# Minibinder design review: SEC-C domain-containing protein

The target is the SEC-C domain-containing protein from an Anaerolineales bacterium.

Target sequence, possibly a single domain: MKPPEFCPCQSGQPYATCCQPYHDGQPIPHPLALMRARYSAFALNLPEFLMATTAPDNPGYRPDSRRWRQELRGYCRRTRFHGLTILKVEGGSKPDEGYVTFRARLISGGRDGSFTERSRFVRVDNRWLYHSGVLS

Starting binder: QISALIKLIASFFAGGYGEMKRVAKEALSNKGLSEVFAKFEDDDDDDENYIDRLMELVFEAEDQ

A model of the two together, with the target as the first chain:
Amino acid sequence: MKPPEFCPCQSGQPYATCCQPYHDGQPIPHPLALMRARYSAFALNLPEFLMATTAPDNPGYRPDSRRWRQELRGYCRRTRFHGLTILKVEGGSKPDEGYVTFRARLISGGRDGSFTERSRFVRVDNRWLYHSGVLS
Amino acid sequence: QISALIKLIASFFAGGYGEMKRVAKEALSNKGLSEVFAKFEDDDDDDENYIDRLMELVFEAEDQ
């Protein structure tokens, strides 16, 4: 599968100048950038990025990456991502915490699976990570 | 209210294998279908079809 011209995160920018640098290892500067990069990683089936940016105390974190990777690949294959709307960006109670509320639009297994989540991001060892989320 | 299917889809968005199974188990238990989930877990599934089958199971449980 060849890379898309436009970033799947719906920023309107080319992938090469939007999320691709983060998928290639550039430091991610804030929670909004991480949210967009994770959305793009789902759309592009990049499980290593998703695993690397998940906080270790997330219930879905798995030290054994083989099964985790295969489940992520399966999810990405069956899911068509077609929209991301950023609804709100908030700081947390400290500089190492942030929140992004977004709506992800997707079809999974032929069914509408679109959802809205307020996601919590934490900075650990100077890296932003996805921690948890609350659905609405 | 948020449906169990949506919770399941969101748990994969977070990358959570264990959370996915917990959400599906809870949804089926709430419908009196704990034995159905136990049988699903006993089957050896390849990764290609596991997610499809789990989502169908939860969707069918919610339709009842």

All structures and binding effects described here are computed rather than measured.

## Step 1: Ala10 to Ile

Once Ala10 to Ile is in the sequence, predicted affinity is lower. Ala10, in the binder's first helix, rests against target Phe115 and Leu135, whereas the variant cannot be placed reliably. A branched side chain may be too bulky here, and alanine stays.

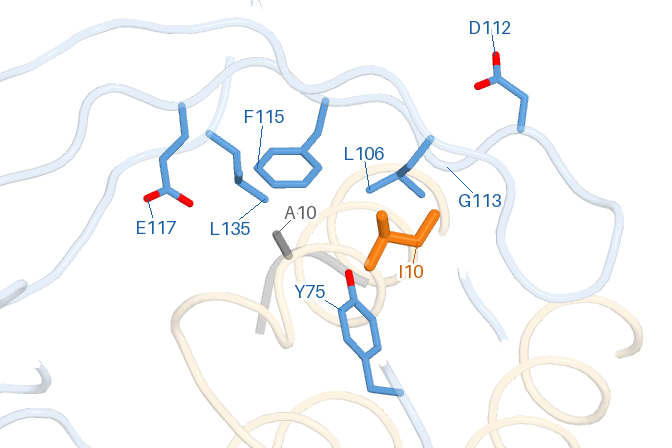
Ala10 to Ile, overlaid on the earlier pose near target Phe115 and Leu135, with the old side chain gray, the new one orange and target residues blue. Only one of the repeated predictions is pictured each time, with dashes for its possible hydrogen bonds; only those that persist from model to model count as bonds in the text.

## Step 2: Asp52 to Glu

For Asp52 to Glu, the predicted effect on binding is neutral. This fourth-helix position still touches target Arg78 but loses its salt bridge to it. Other charge pairs shift, and a new one between binder Asp46 and target Arg67 may compensate. The edit is not kept.

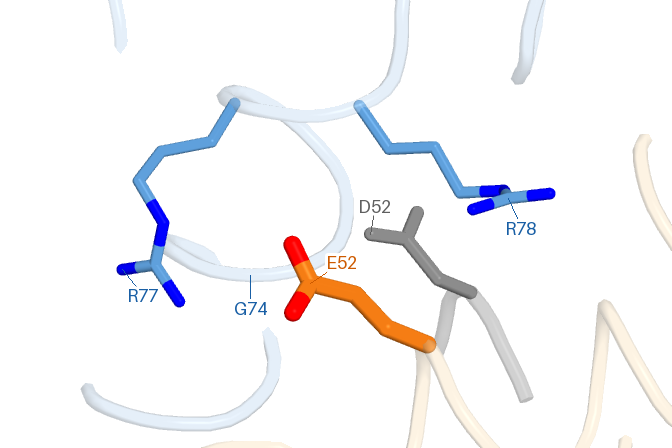
Asp52 to Glu, beside target Gly74, Arg77 and Arg78.

## Step 3: Glu48 to Leu and Phe59 to Met

Two edits are made to the binder's fourth helix: Glu48 to Leu and Phe59 to Met. Modelled binding is essentially unchanged. Glu48 only grazes target Arg77, while leucine lies against target Gln70; methionine takes over phenylalanine's contact with target Arg111. Neither edit is carried forward.

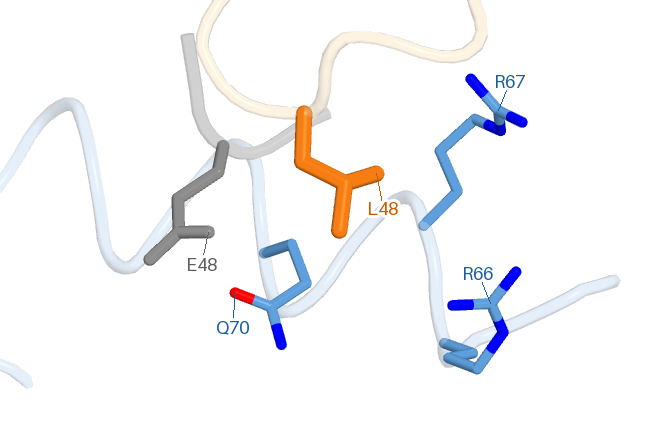
Glu48 to Leu, with the old binder overlaid on the new pose near target Arg66, Arg67 and Gln70.

## Step 4: Phe12 to Leu

The Phe12 to Leu variant is expected to bind on par with the best design so far. Either side chain reaches from the first helix to target Tyr75, suggesting that this hydrophobic contact does not require an aromatic ring. Phe12 remains.

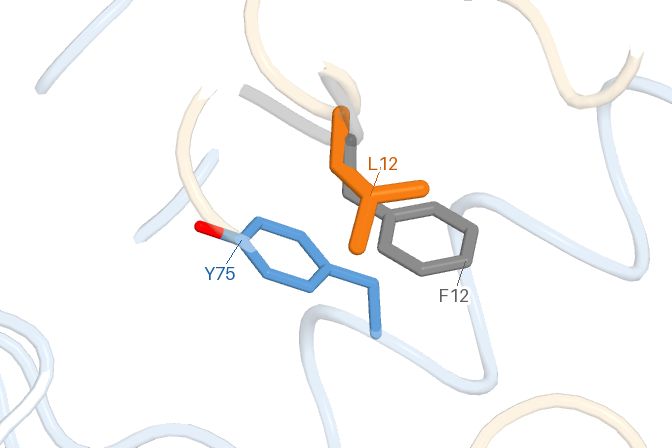
Phe12 to Leu, beside target Tyr75.

## Step 5: Tyr17 to Asp and Phe59 to Tyr

According to the prediction, Tyr17 to Asp with Phe59 to Tyr makes the binder worse at holding the target. Tyr17, in the second helix, lies against target Arg62 and Glu71 and hydrogen-bonds to Arg67, while binder Phe59 meets target Arg111. The variant has no dependable bound structure. Replacing a ring with a negative charge near Glu71 could be costly, but the edits are not separated. Both are dropped.

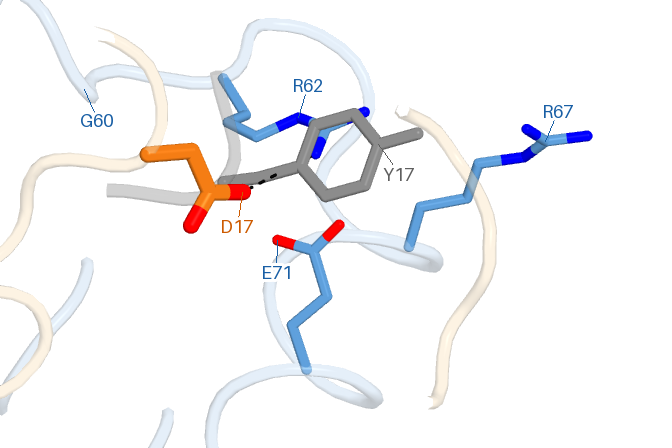
Tyr17 to Asp, among target Arg62, Arg67 and Glu71.

## Step 6: Asp47 to Pro

With Asp47 to Pro in the sequence, predicted affinity is far higher. Aspartate at this fourth-helix position hardly reaches target Gln70, while proline settles against it, as does binder Glu48. Binder Tyr50 gains a hydrogen bond to target Arg67, and binder Ala14 trades packing on target Tyr130 for a backbone hydrogen bond. Proline may help by stiffening the backbone and removing a charge from a very acidic stretch. This becomes the best design so far.

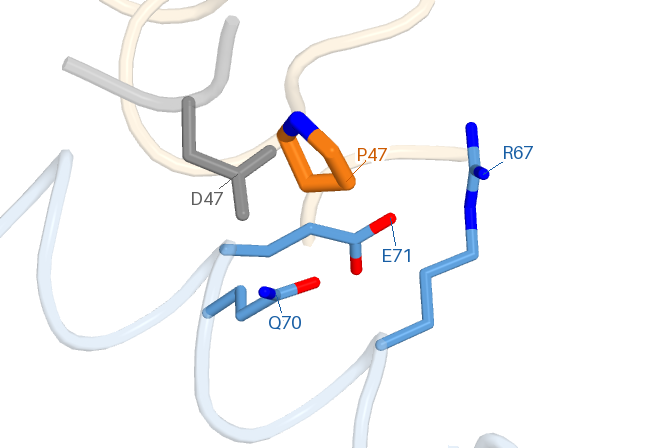
Asp47 to Pro, beside target Arg67, Gln70 and Glu71.

## Step 7: Asp52 to Thr

For Asp52 to Thr, the computed effect on binding is strongly unfavorable. The salt bridge to target Arg78 becomes a hydrogen bond. Glutamate gives up that bridge without penalty, so its loss alone is a poor explanation. Two other losses may matter more: binder Tyr50's bond to target Arg67 and binder Ile51's contact with target Tyr75. The edit is set aside.

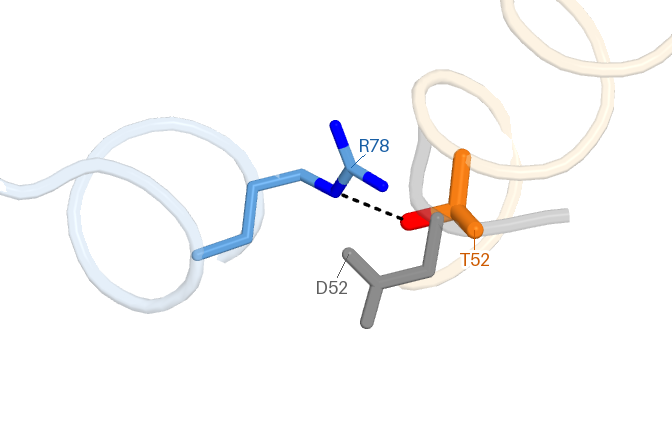
Asp52 to Thr, beside target Arg78.

## Step 8: Phe12 to Ile and Phe13 to His

The variant with Phe12 to Ile and Phe13 to His is expected to bind far more weakly than the best design so far. Binder Phe12 covers target Glu71, Leu72 and Tyr75, and binder Phe13 nestles among target Phe42, Phe81, Phe102 and Phe115. No reliable pose emerges after the edits. Polar histidine probably suits that aromatic pocket poorly, though isoleucine may contribute. Both phenylalanines stay.

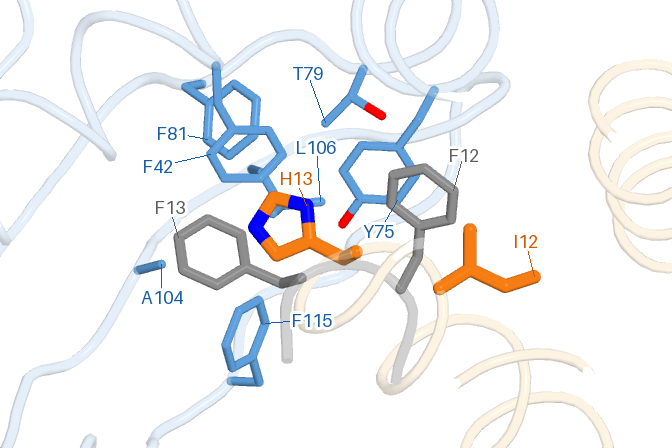
Phe12 to Ile and Phe13 to His, overlaid on the earlier pose near target Phe42, Tyr75, Phe81 and Phe115.

## Step 9: Ile2 to Gln

According to the prediction, Ile2 to Gln makes the binder better at holding the target. Both residues touch target Leu135 from the binder's N-terminal loop, and binder Glu48 loses contact with target Gln70. These contacts do not explain the gain. Gln2 joins Pro47 in the best design so far.

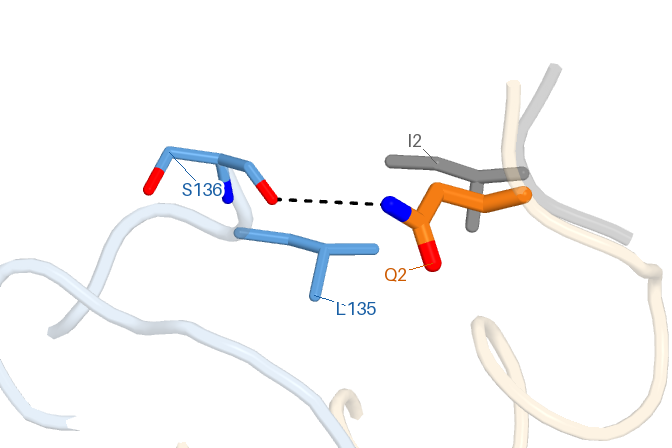
Ile2 to Gln, beside target Leu135 and Ser136.

## Step 10: Ile9 to Tyr and Phe13 to Tyr

Once Ile9 to Tyr and Phe13 to Tyr are in the first helix, predicted affinity is far lower. Tyr9 keeps the backbone hydrogen bond to target Tyr75 and adds a bond to Ser108, but loses target Phe115. Tyr13 no longer touches target Met35 or Phe81. A hydroxyl may be unwelcome in that nonpolar pocket, although either edit could be responsible. Neither is kept.

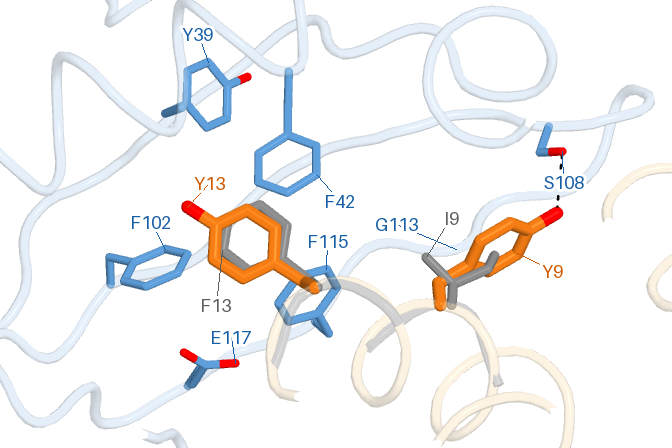
Ile9 to Tyr and Phe13 to Tyr, among target Phe42, Phe102, Ser108 and Phe115.

## Step 11: Gly15 to Asn

For Gly15 to Asn, the modelled effect on binding is strongly unfavorable. This loop residue keeps its backbone hydrogen bond with target Gly60, but binder Ile6, Lys7 and Phe13 lose target Gly113, Leu135 and Met35, respectively. Glycine may allow a turn that seats the first helix, and it is retained.

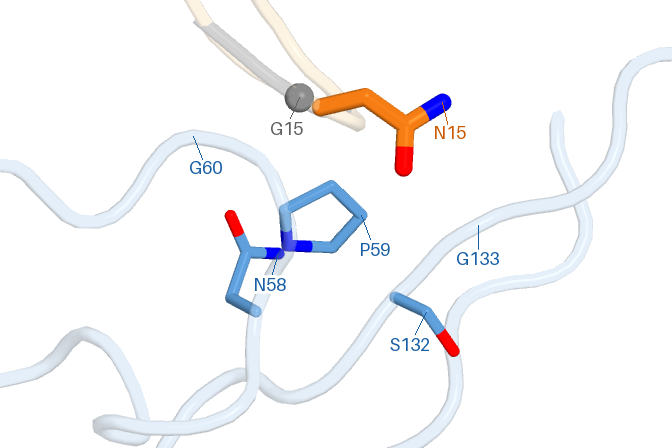
Gly15 to Asn, near target Asn58, Gly60 and Gly133.

## Step 12: Ala14 to Thr

An edit is made at the end of the first helix: Ala14 to Thr. Predicted binding stays about the same. Threonine adds a hydrogen bond to target Glu117 and a backbone bond to Tyr130. Meanwhile, binder Gln2 and Lys7 leave target Leu135, and binder Ile9 leaves target Phe115, perhaps cancelling the benefit. Ala14 stays.

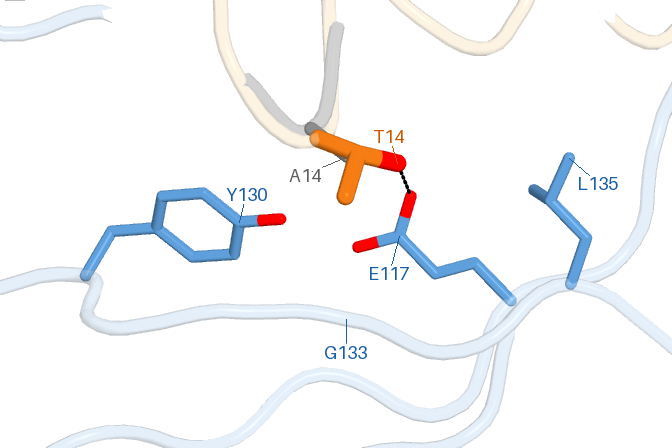
Ala14 to Thr, near target Glu117, Tyr130 and Gly133.

## Step 13: Ile6 to Ala and Met55 to Gln

The variant with Ile6 to Ala and Met55 to Gln is expected to bind more weakly than the best design so far. In the fourth helix, Gln55 gives up methionine's contact with target Tyr75 but hydrogen-bonds to target Arg78 and Ser108. In the first, Ala6 still touches target Gly113. Binder Pro47 and Ile51 lose target Arg67 and Glu71, respectively. Reduced packing may outweigh the new bonds, but neither edit can be singled out. The pair is dropped.

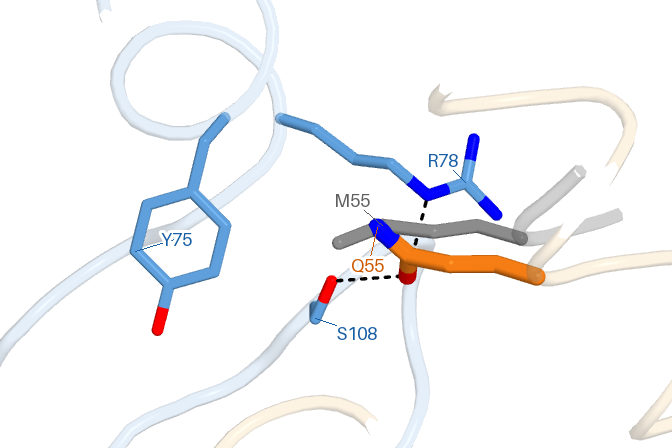
Met55 to Gln, among target Tyr75, Arg78 and Ser108.

## Step 14: Asp52 to Thr and Met55 to Gln

According to the prediction, Asp52 to Thr with Met55 to Gln makes the binder better at holding the target. Thr52 rests against target Arg78 in place of the salt bridge, and Gln55 again bonds to target Arg78 and Ser108. Binder Phe12 gains contact with target Phe42, and binder Phe59 with target Gly109.

Each edit appears earlier in a poorer variant, so the benefit seems to depend on context. About one helical turn apart, the two may accommodate Arg78 jointly, with glutamine's amide supplying bonds that methionine lacks. Both enter the best design so far.

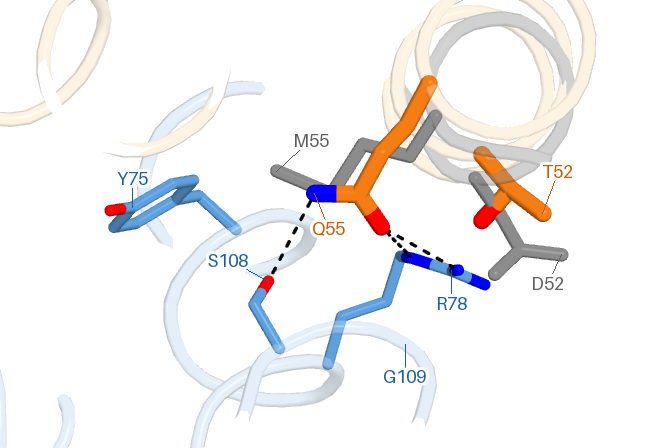
Asp52 to Thr and Met55 to Gln, near target Tyr75, Arg78, Ser108 and Gly109.

## Step 15: Tyr50 to Gln

With Tyr50 to Gln in the sequence, predicted affinity is roughly unchanged. Glutamine preserves this fourth-helix position's hydrogen bonds to target Arg67 and Glu71 but not its packing against Glu71, suggesting that the polar group matters more than the ring. Tyr50 remains.

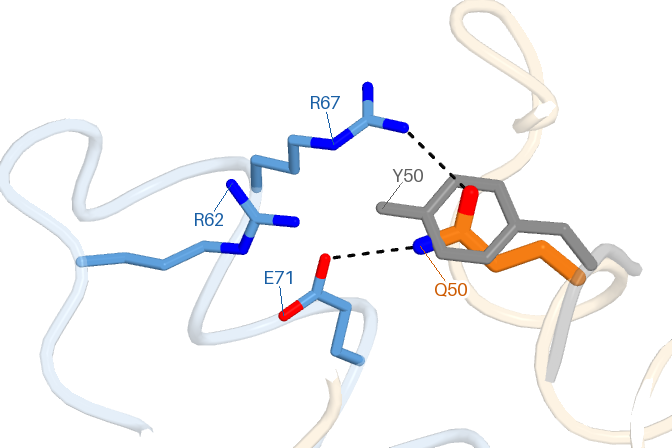
Tyr50 to Gln, near target Arg62, Arg67 and Glu71.

## Step 16: Gly15 to Asn

For Gly15 to Asn, now alongside Thr52 and Gln55, the computed effect on binding is again strongly unfavorable. Asparagine keeps the bond to target Gly60 and adds one to the backbone of Gly133. Yet binder Phe13 once more loses target Met35, and binder Pro47 and Glu48 lose target Glu71 and Gly74, respectively. A side chain here seems to disturb packing elsewhere, and glycine stays.

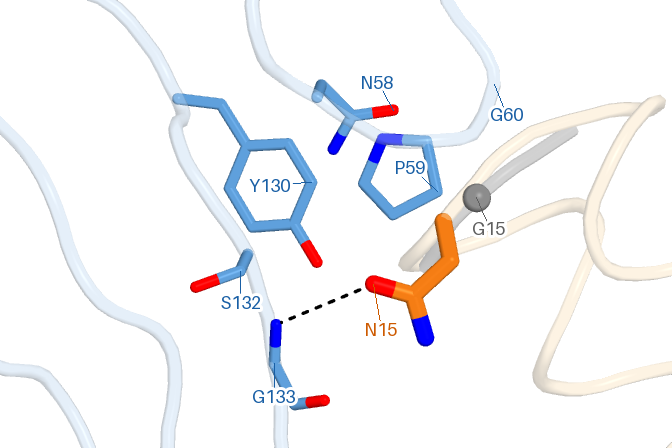
Gly15 to Asn, near target Gly60, Tyr130 and Gly133.

## The resulting design

The overall best is the design from step 14, carrying Ile2 to Gln, Asp47 to Pro, Asp52 to Thr and Met55 to Gln. It is predicted to bind far better than the start, with a confidently modelled interface.

Final binder: QQSALIKLIASFFAGGYGEMKRVAKEALSNKGLSEVFAKFEDDDDDPENYITRLQELVFEAEDQ

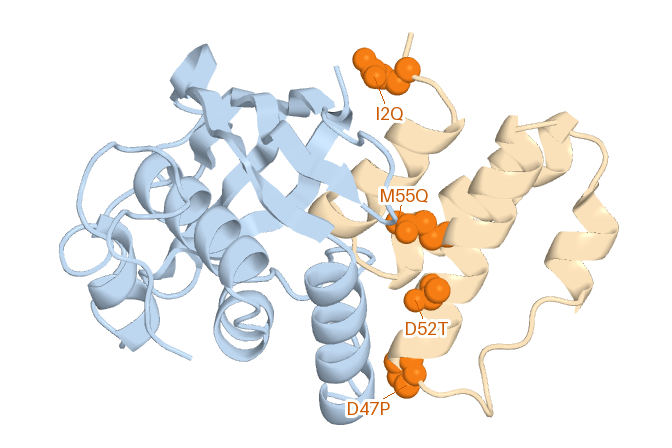
The final complex, with the target pale blue, the binder pale orange and side chains that differ from the start as orange spheres.

## What this target wants

The predictions favor a hydrophobic face on the binder's first helix: Phe13 in the target's phenylalanine-rich pocket, Ile9 against target Leu106, a small Ala10 beside target Phe115 and Leu135, and Phe or Leu at position 12 against target Tyr75. On either side of that helix, they prefer Gln2 and Gly15.

In the fourth helix, they favor Pro47 against target Gln70, the largest single-edit gain, and a hydrogen-bonding Tyr or Gln at position 50 for target Arg67 and Glu71. Binder Thr52 and Gln55 are favored as a pair around target Arg78 and Ser108.

The predictions argue against Ile10, Asn15, and Thr52 without Gln55 in the binder. More polar rings at position 13, Tyr9, Ala6 and Asp17 are also suspect, though seen only in paired edits. Extra hydrogen bonds do not reliably improve predicted binding when packing is lost elsewhere.